The target is an EthD domain-containing protein.

Target sequence: MHLIVFSSPRAGMDEEYNTWYTEVHIPDMLEIPGVKSCTRLRAQPVGGQPPEFAYQADYDIDGDAGAVLKEIKDRSTDGRIRLSPSIDPAAMKVTVWESL

Starting nanobody binder, numbered sequentially along the chain: EVQLVESGGGVVQPGGSLRLSCAASGFTLSDYAMYWYRQAAGIERELIASINKRGRTDYVDSVKGRFTISRDNSENTMYLQMNSLRAEDTGLYYCAKRDWDRDPERGTLTAELYWGQGTLVTVSS

Backbone model:
């Protein structure tokens, strides 16, 4: 099971965003039961169209994806998952994927 | 039904102090991570301070040591104490709460911010 999160930094803040993502955000996510690991990817333009999001994080999930989503919501709401000045919190998208 | 009302802004000289208030209604403020943003003319709103449910605070470097976020749960109100104010602190100040809205039509979970109308802080000599 994969939890894929798309997001973009605020303009000009890629370095701060990527540092925060690796050093703060991923550790906060890995504290969630069932979140095993994360692989980060950067979007590459295809056909001249800018991508909707500049980055994605692919979390390998063990167990119930619904329970993980509830934890993400709860921990974001109470601040256990920390925000960064480098990101617009409305500029992210969380999706769930099963392996074929 | 969720409302956030900022107050306490005004005109102050450099080196002066102000205390901003954020009164919340329609939810229990202490159940949420709460945020202060500011917006200078011609710039996007920027996160400057936060307090989580357990009371941990975080600040951007430009305000660290000068601004203090706090809350009063009995008044359902958050505060920003601003000391040693500088001209670059001039702007509209907003408090905000983060929430999540599941979009079943797209099968995604998206974040939303709720904030008030802002309170103006002007630092000038």
């Amino acid at each position: 099971m994969h939890l894929i999160v798309f997001s973009s930094p605020r303009a000009g803040m890629d370095e701060e965003y990527n540092t925060w993502y690796t050093e703060v955000h991923i550790p906060d996510m890995l504290e969630i039961p069932g979140v095993k690991s994360c692989t980060r990817l950067r979007a590459q333009p295809v056909g001249g169209q800018p991508p909707e999001f500049a980055y994605q994080a692919d979390y390998d999930i063990d167990g119930d994806a619904g329970a993980v989503l509830k934890e993400i919501k709860d921990r974001s709401t109470d601040g256990r998952i920390r925000l960064s000045p480098s990101i617009d919190p409305a500029a992210m998208k969380v999706t769930v994927w099963e392996s074929l | 039904e969720v409302q956030l009302v900022e107050s306490g802004g005004g005109v102050v000289q450099p080196g002066g102090s102000l205390r901003l208030s954020c009164a919340a209604s329609g939810f229990t403020l202490s159940d949420y991570a709460m945020y202060w943003y500011r917006q200078a003319a011609g710039i996007e709103r920027e996160l400057i301070a936060s307090i989580n449910k357990r009371g941990r605070t975080d600040y951007v470097d430009s305000v660290k040591g000068r601004f203090t976020i706090s809350r009063d749960n009995s008044e359902n109100t958050m505060y920003l104490q601003m000391n040693s104010l500088r001209a670059e602190d001039t702007g509209l100040y907003y408090c905000a709460k983060r929430d999540w809205d599941r979009d079943p039509e797209r099968g995604t979970l998206t974040a939303e911010l709720y904030w008030g109308q802002g309170t103006l802080v002007t630092v000038s000599s």

All structures and shifts in binding here are computed predictions, not measurements.

Does the binder hold onto the target as well after changing its Ala33 to Ile?

Prediction: No, it holds on less well. In the starting template, this CDR1 alanine makes a backbone hydrogen bond with target Thr77. With isoleucine no reliable pose emerges, so the branched side chain may be hard to accommodate in this template.

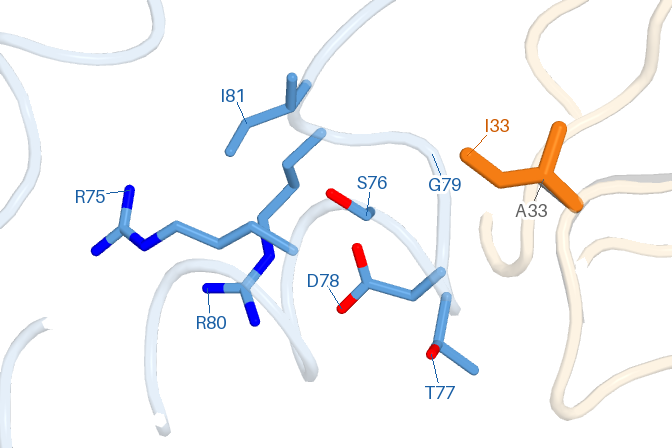
Ala33 (gray) to Ile (orange), overlaid on the template's pose near target Thr77 and Asp78 (blue). Here and below, any dashes link polar atoms that lie close in one sampled model; the text counts only contacts that most of the models share.

Would a design with Arg98 to Leu be expected to bind better or worse than the template?

Prediction: Better; binding improves. This CDR3 position trades contact with target Leu83 for Pro89, both nonpolar and probably better suited to an uncharged neighbor. Binder Arg56 also gains a hydrogen bond to target Gly79, and binder Leu109 meets target Ile72. This becomes the template.

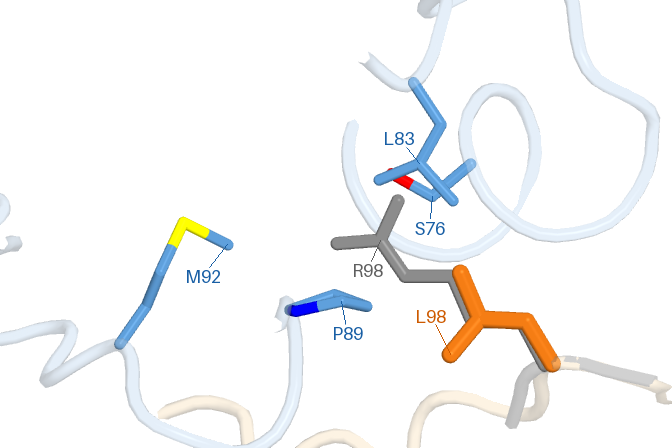
Arg98 to Leu, with target Leu83, Pro89 and Met92.

With Leu98 in place, does Ala33 to Ile tighten modelled binding?

Prediction: No; binding is far weaker. Alanine's backbone bond to target Thr77 again gives way to an uncertain pose, leaving the cause unclear.

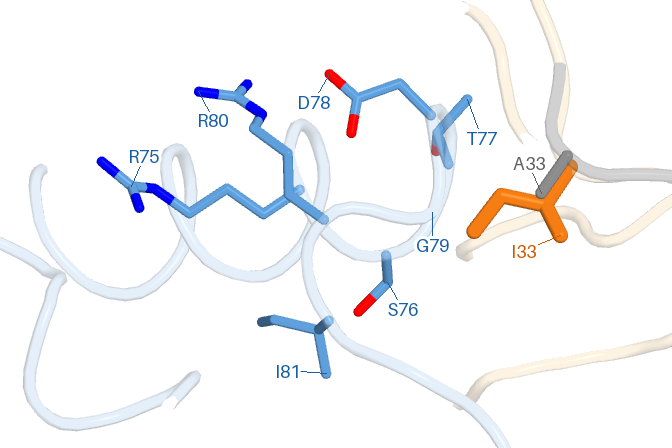
Ala33 to Ile, overlaid on the template's pose beside target Ser76, Thr77 and Asp78.

How is binding affected by Asp31 to Asn?

Prediction: It isn't, really. Either CDR1 residue only grazes target Thr77 and Asp78, so the charge seems to matter little here. The template keeps Asp31.

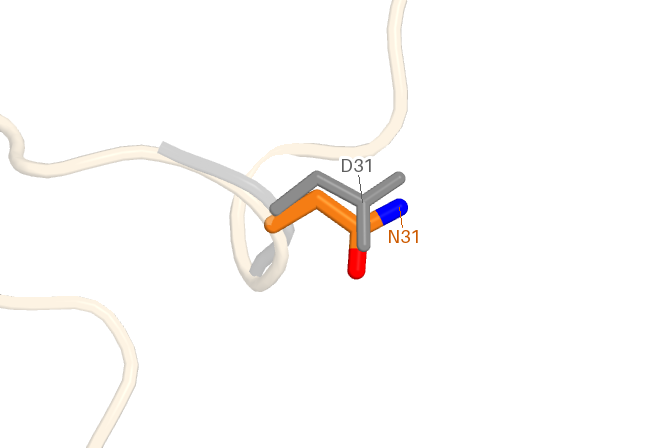
Asp31 to Asn, with no target residue close enough to draw.

Does Ala33 to Gly improve binding?

Prediction: No, it makes binding much worse, and the binder cannot be placed reliably. Glycine could in principle keep the backbone bond to target Thr77, but losing the methyl group may leave CDR1 too flexible.

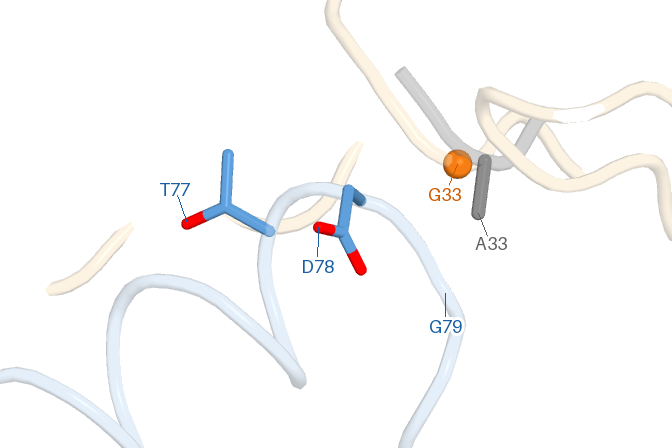
Ala33 to Gly, with target Thr77, Asp78 and Gly79.

Does a design with Tyr35 to Gly, Gly107 to Pro and Leu113 to Ile hold on as well as the template?

Prediction: No, far less well. In the template, CDR1's Tyr35 rests on target Leu83, while in CDR3 Gly107 brushes target Leu69 and Leu113 meets target Pro89. The new pose is uncertain. Losing a ring or stiffening the loop could each hurt.

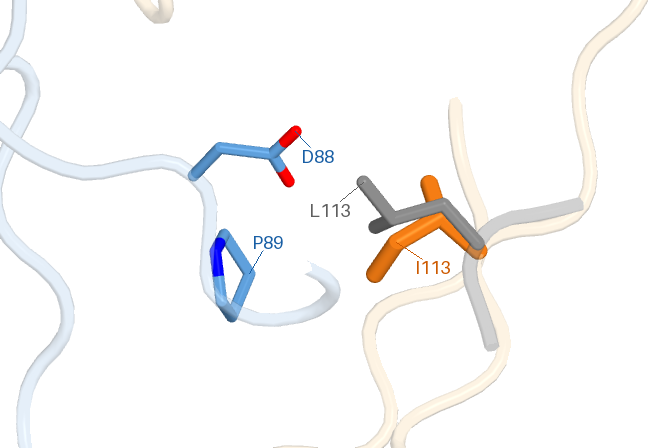
Leu113 to Ile, overlaid on the template's pose near target Asp88 and Pro89.

Is binding better or worse with Ala33 to Ile, Arg56 to Asn and Leu113 to Asp?

Prediction: Worse; binding drops sharply. The old residues touch target Thr77, Gly79 and Pro89, respectively, and no dependable pose shows their replacements' contacts. Ile33 alone is already very costly in this template, so the other changes cannot be judged.

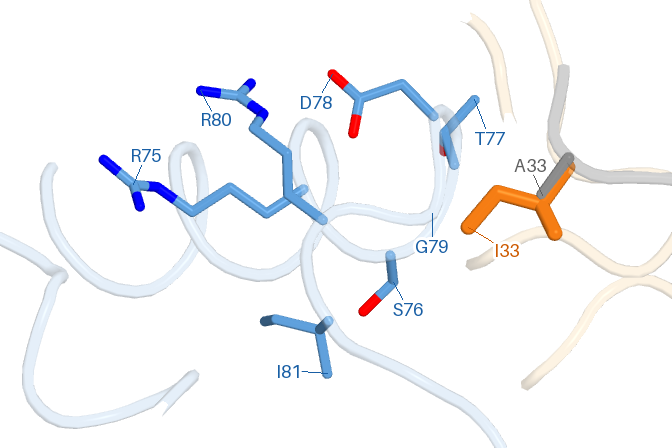
Ala33 to Ile, overlaid on the template's pose along target Arg75 through Ile81.

Does the design with Leu98 to Phe bind more tightly than the template?

Prediction: No; binding is much weaker. Leucine sits against target Pro89, whereas phenylalanine yields no trustworthy placement. Both are hydrophobic, which suggests that the ring is too bulky.

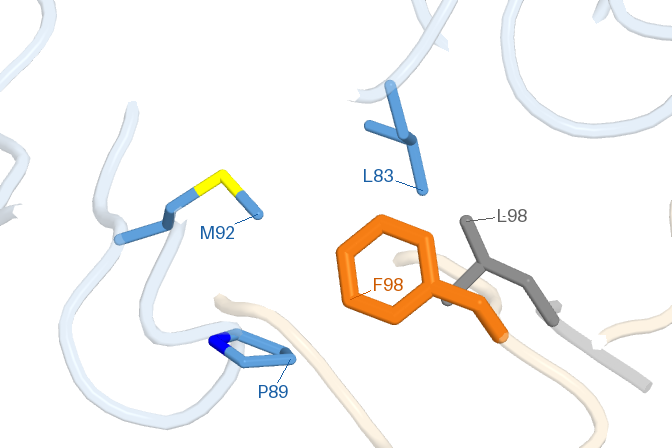
Leu98 to Phe, with target Leu83, Pro89 and Met92.

How is binding affected by Tyr35 to Phe, Arg56 to Trp and Leu98 to Ile?

Prediction: Positively. Phe35 keeps the contact with target Leu83, while Ile98 only skims target Pro89. In CDR2, Trp56 finds no stable partner, but removing arginine may relieve repulsion from target Arg82. Binder Asn52 takes over hydrogen bonding to the backbone of target Gly79, and binder Trp100 replaces Leu113 against target Pro89. No single change can be credited, and all three enter the template.

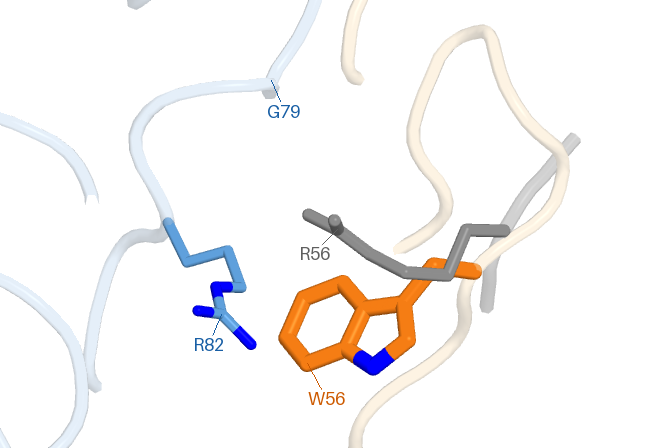
Arg56 to Trp, with target Gly79 and Arg82.

Does Asn52 to Asp improve binding?

Prediction: No, it makes binding worse. This CDR2 residue still touches target Gly79 but loses the hydrogen bond to its backbone. Asparagine's amide can donate a hydrogen to a carbonyl and charged aspartate cannot, which probably explains the loss.

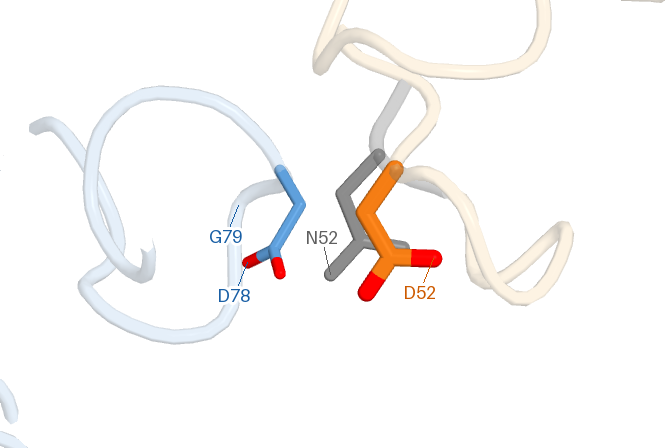
Asn52 to Asp, with target Asp78 and Gly79.

Does the binder hold on as well with Asn52 to Glu?

Prediction: No, its hold weakens. Glutamate likewise lies against target Gly79 without the hydrogen bond. Extra reach apparently cannot replace a donor, and nearby target Asp78 may repel either acid.

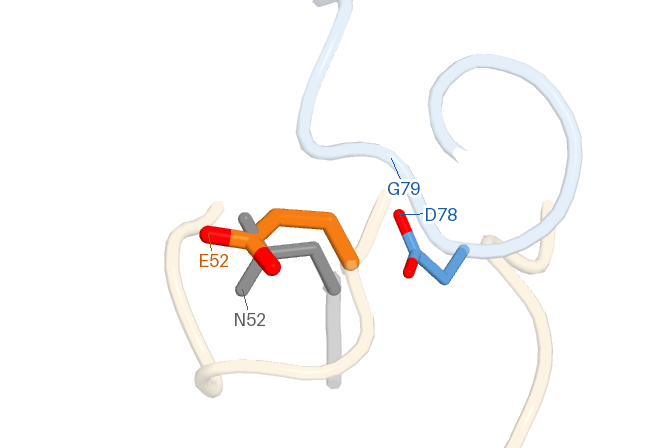
Asn52 to Glu, with target Asp78 and Gly79.

Would you expect better or worse binding from Leu109 to Val?

Prediction: Worse; binding drops steeply. Both CDR3 residues contact target Leu69, Ile72 and Val94, and binder Gly107 even gains a backbone bond with target Val96. The contacts do not explain the drop, though shorter valine may fill this hydrophobic patch less fully.

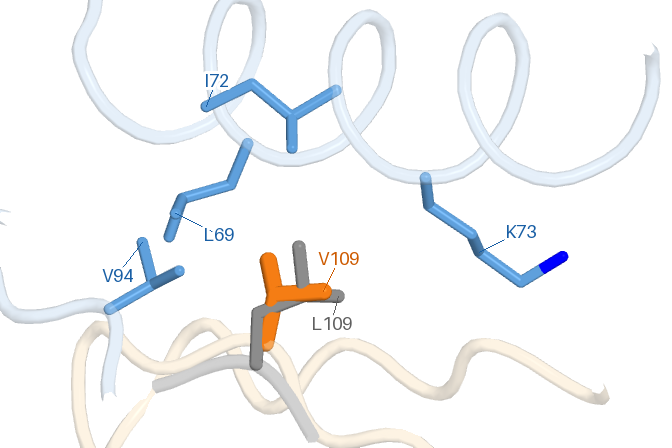
Leu109 to Val, with target Leu69, Ile72 and Val94.

Do Asp31 to Arg, Trp56 to Ile and Thr108 to His together give tighter binding?

Prediction: No; binding is weaker. Positions 31 and 56 still make little contact, while CDR3's His108 settles on target Lys93, where threonine only skimmed neighboring residues. Despite other new contacts, binder Asn52 loses its bond to target Gly79, and binder Trp100 leaves target Pro89 and Met92. Those losses may outweigh the gains.

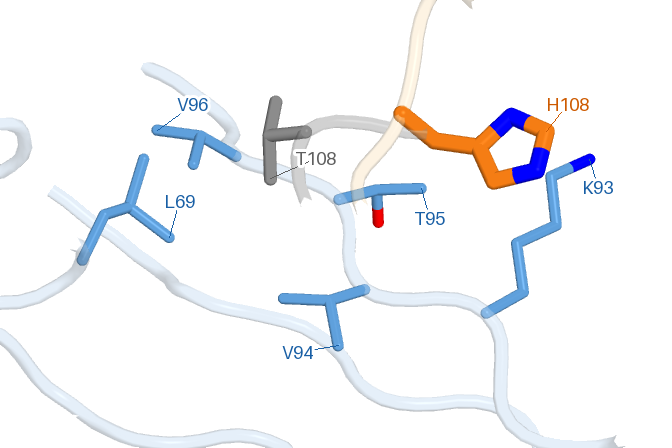
Thr108 to His, with target Leu69 and Lys93 through Val96.

How is binding affected by Lys53 to Thr, Arg54 to Lys and Leu113 to Gln?

Prediction: Very negatively. In CDR2, position 53 gives up its backbone bond with target Asp78 and rests on Thr77, while position 54 shifts from target Arg80 to Asp78. Gln113 gains a hydrogen bond to target Ala90, but binder Asn52 loses its own to target Gly79. Poorer CDR2 anchoring is a plausible cause.

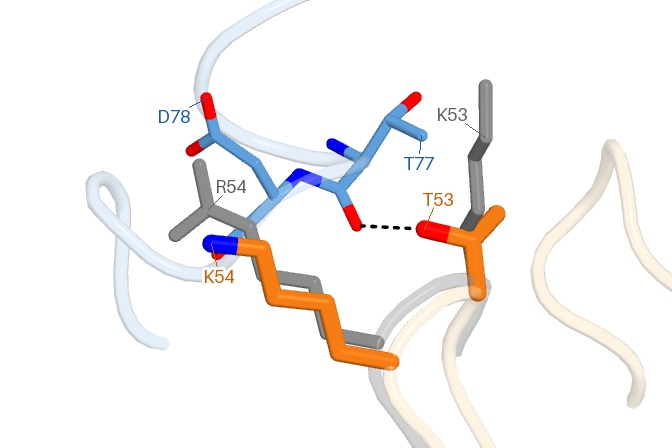
Lys53 to Thr and Arg54 to Lys near target Thr77 and Asp78, with the old binder overlaid on the new pose.

Does Arg102 to Leu improve binding?

Prediction: Yes. This CDR3 arginine has no lasting contact, whereas leucine lies against Leu69 and Lys70 on the target's helix. A nonpolar side chain probably suits both the leucine and the lysine's carbon stem, without bringing like charges together. Leu102 joins the template.

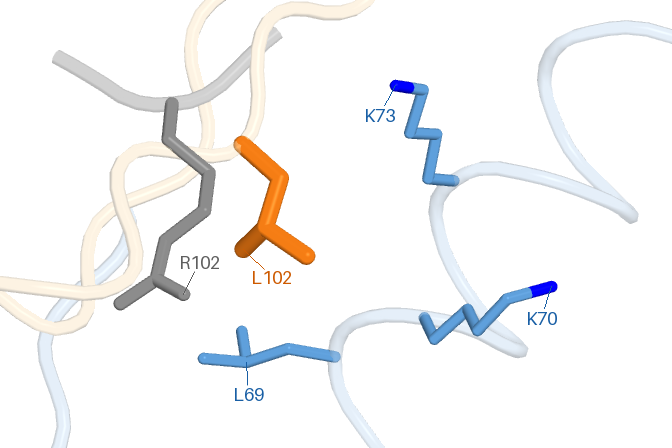
Arg102 to Leu, with target Leu69, Lys70 and Lys73.

Does the binder hold on as well with Ala33 to Ile, Phe35 to Tyr and Ile98 to Leu?

Prediction: Yes, and even better. Ile33 presses against target Thr77, whose backbone bond passes to binder Lys53. Tyr35 touches target Leu83 more lightly, position 98 stays on target Pro89, and binder Glu44 loses its salt bridge to target Arg10. This design becomes the template. It differs from the earlier one carrying just Ile33 and Leu98 only by Trp56 and Leu102, so one or both apparently make the isoleucine acceptable.

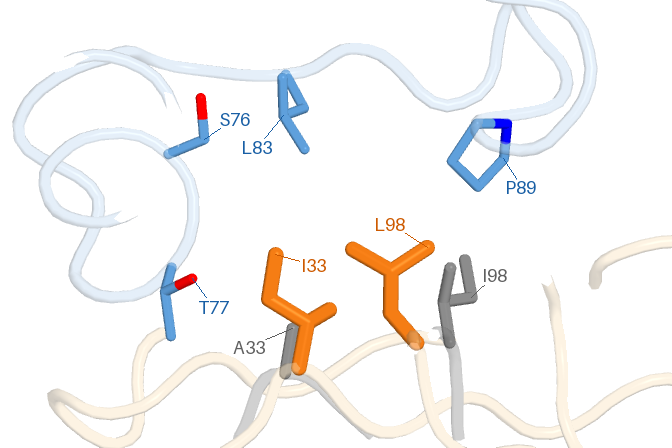
Ala33 to Ile and Ile98 to Leu near target Thr77, Leu83 and Pro89, with the old binder overlaid on the new pose.

Is binding better or worse with Arg54 to Lys, Leu102 to Gln and Leu113 to His?

Prediction: Worse, by a wide margin. Lys54 loses arginine's hydrogen bond to the backbone of target Asp78. Gln102 keeps target Leu69 and bonds to Gly66 but leaves Lys70, while His113 reaches target Pro89. The backbone bond with target Thr77 returns from binder Lys53 to Ile33. The losses may dominate, but no change is isolated.

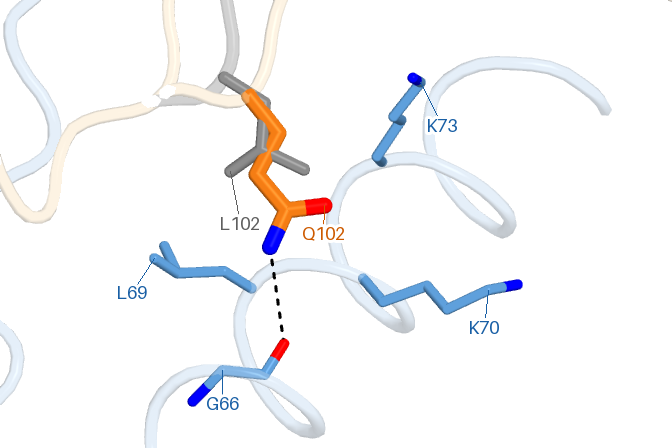
Leu102 to Gln, with target Gly66, Leu69 and Lys70.

The best design overall differs from the start by Ala33 to Ile, Arg56 to Trp, Arg98 to Leu and Arg102 to Leu. It is predicted to bind far better, with a confidently modelled interface.

Final sequence: EVQLVESGGGVVQPGGSLRLSCAASGFTLSDYIMYWYRQAAGIERELIASINKRGWTDYVDSVKGRFTISRDNSENTMYLQMNSLRAEDTGLYYCAKLDWDLDPERGTLTAELYWGQGTLVTVSS

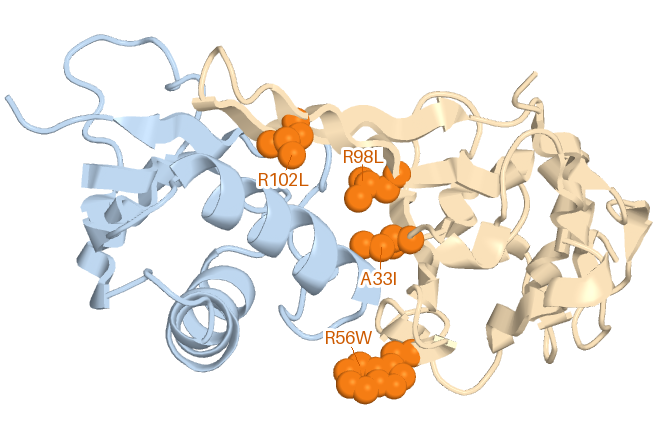
The whole final complex, with the target pale blue, the binder pale orange and side chains that differ from the start as orange spheres.

The predictions favor a binder whose CDR3 brings nonpolar side chains of suitable size. Leu98 meets target Pro89, Leu102 covers target Leu69 and Lys70, and Leu109 spans target Ile72 and Val94, while the loop's backbone pairs with the target strand at Val94 and Val96. Binder Trp100, never varied, lies against target Lys73, Ser76 and Met92. Arginine at 98 or 102, phenylalanine at 98 and valine at 109 are disfavored.

Around target Thr77 to Gly79, the predictions favor hydrogen bonds to the backbone, supplied in the best design by binder Lys53 and Arg54. They prefer asparagine to an acid at binder position 52, and possibly an uncharged residue at 56. Position 33 depends on its setting: glycine fares poorly, alanine suits the earlier templates, and isoleucine succeeds only in the design that also carries Trp56 and Leu102.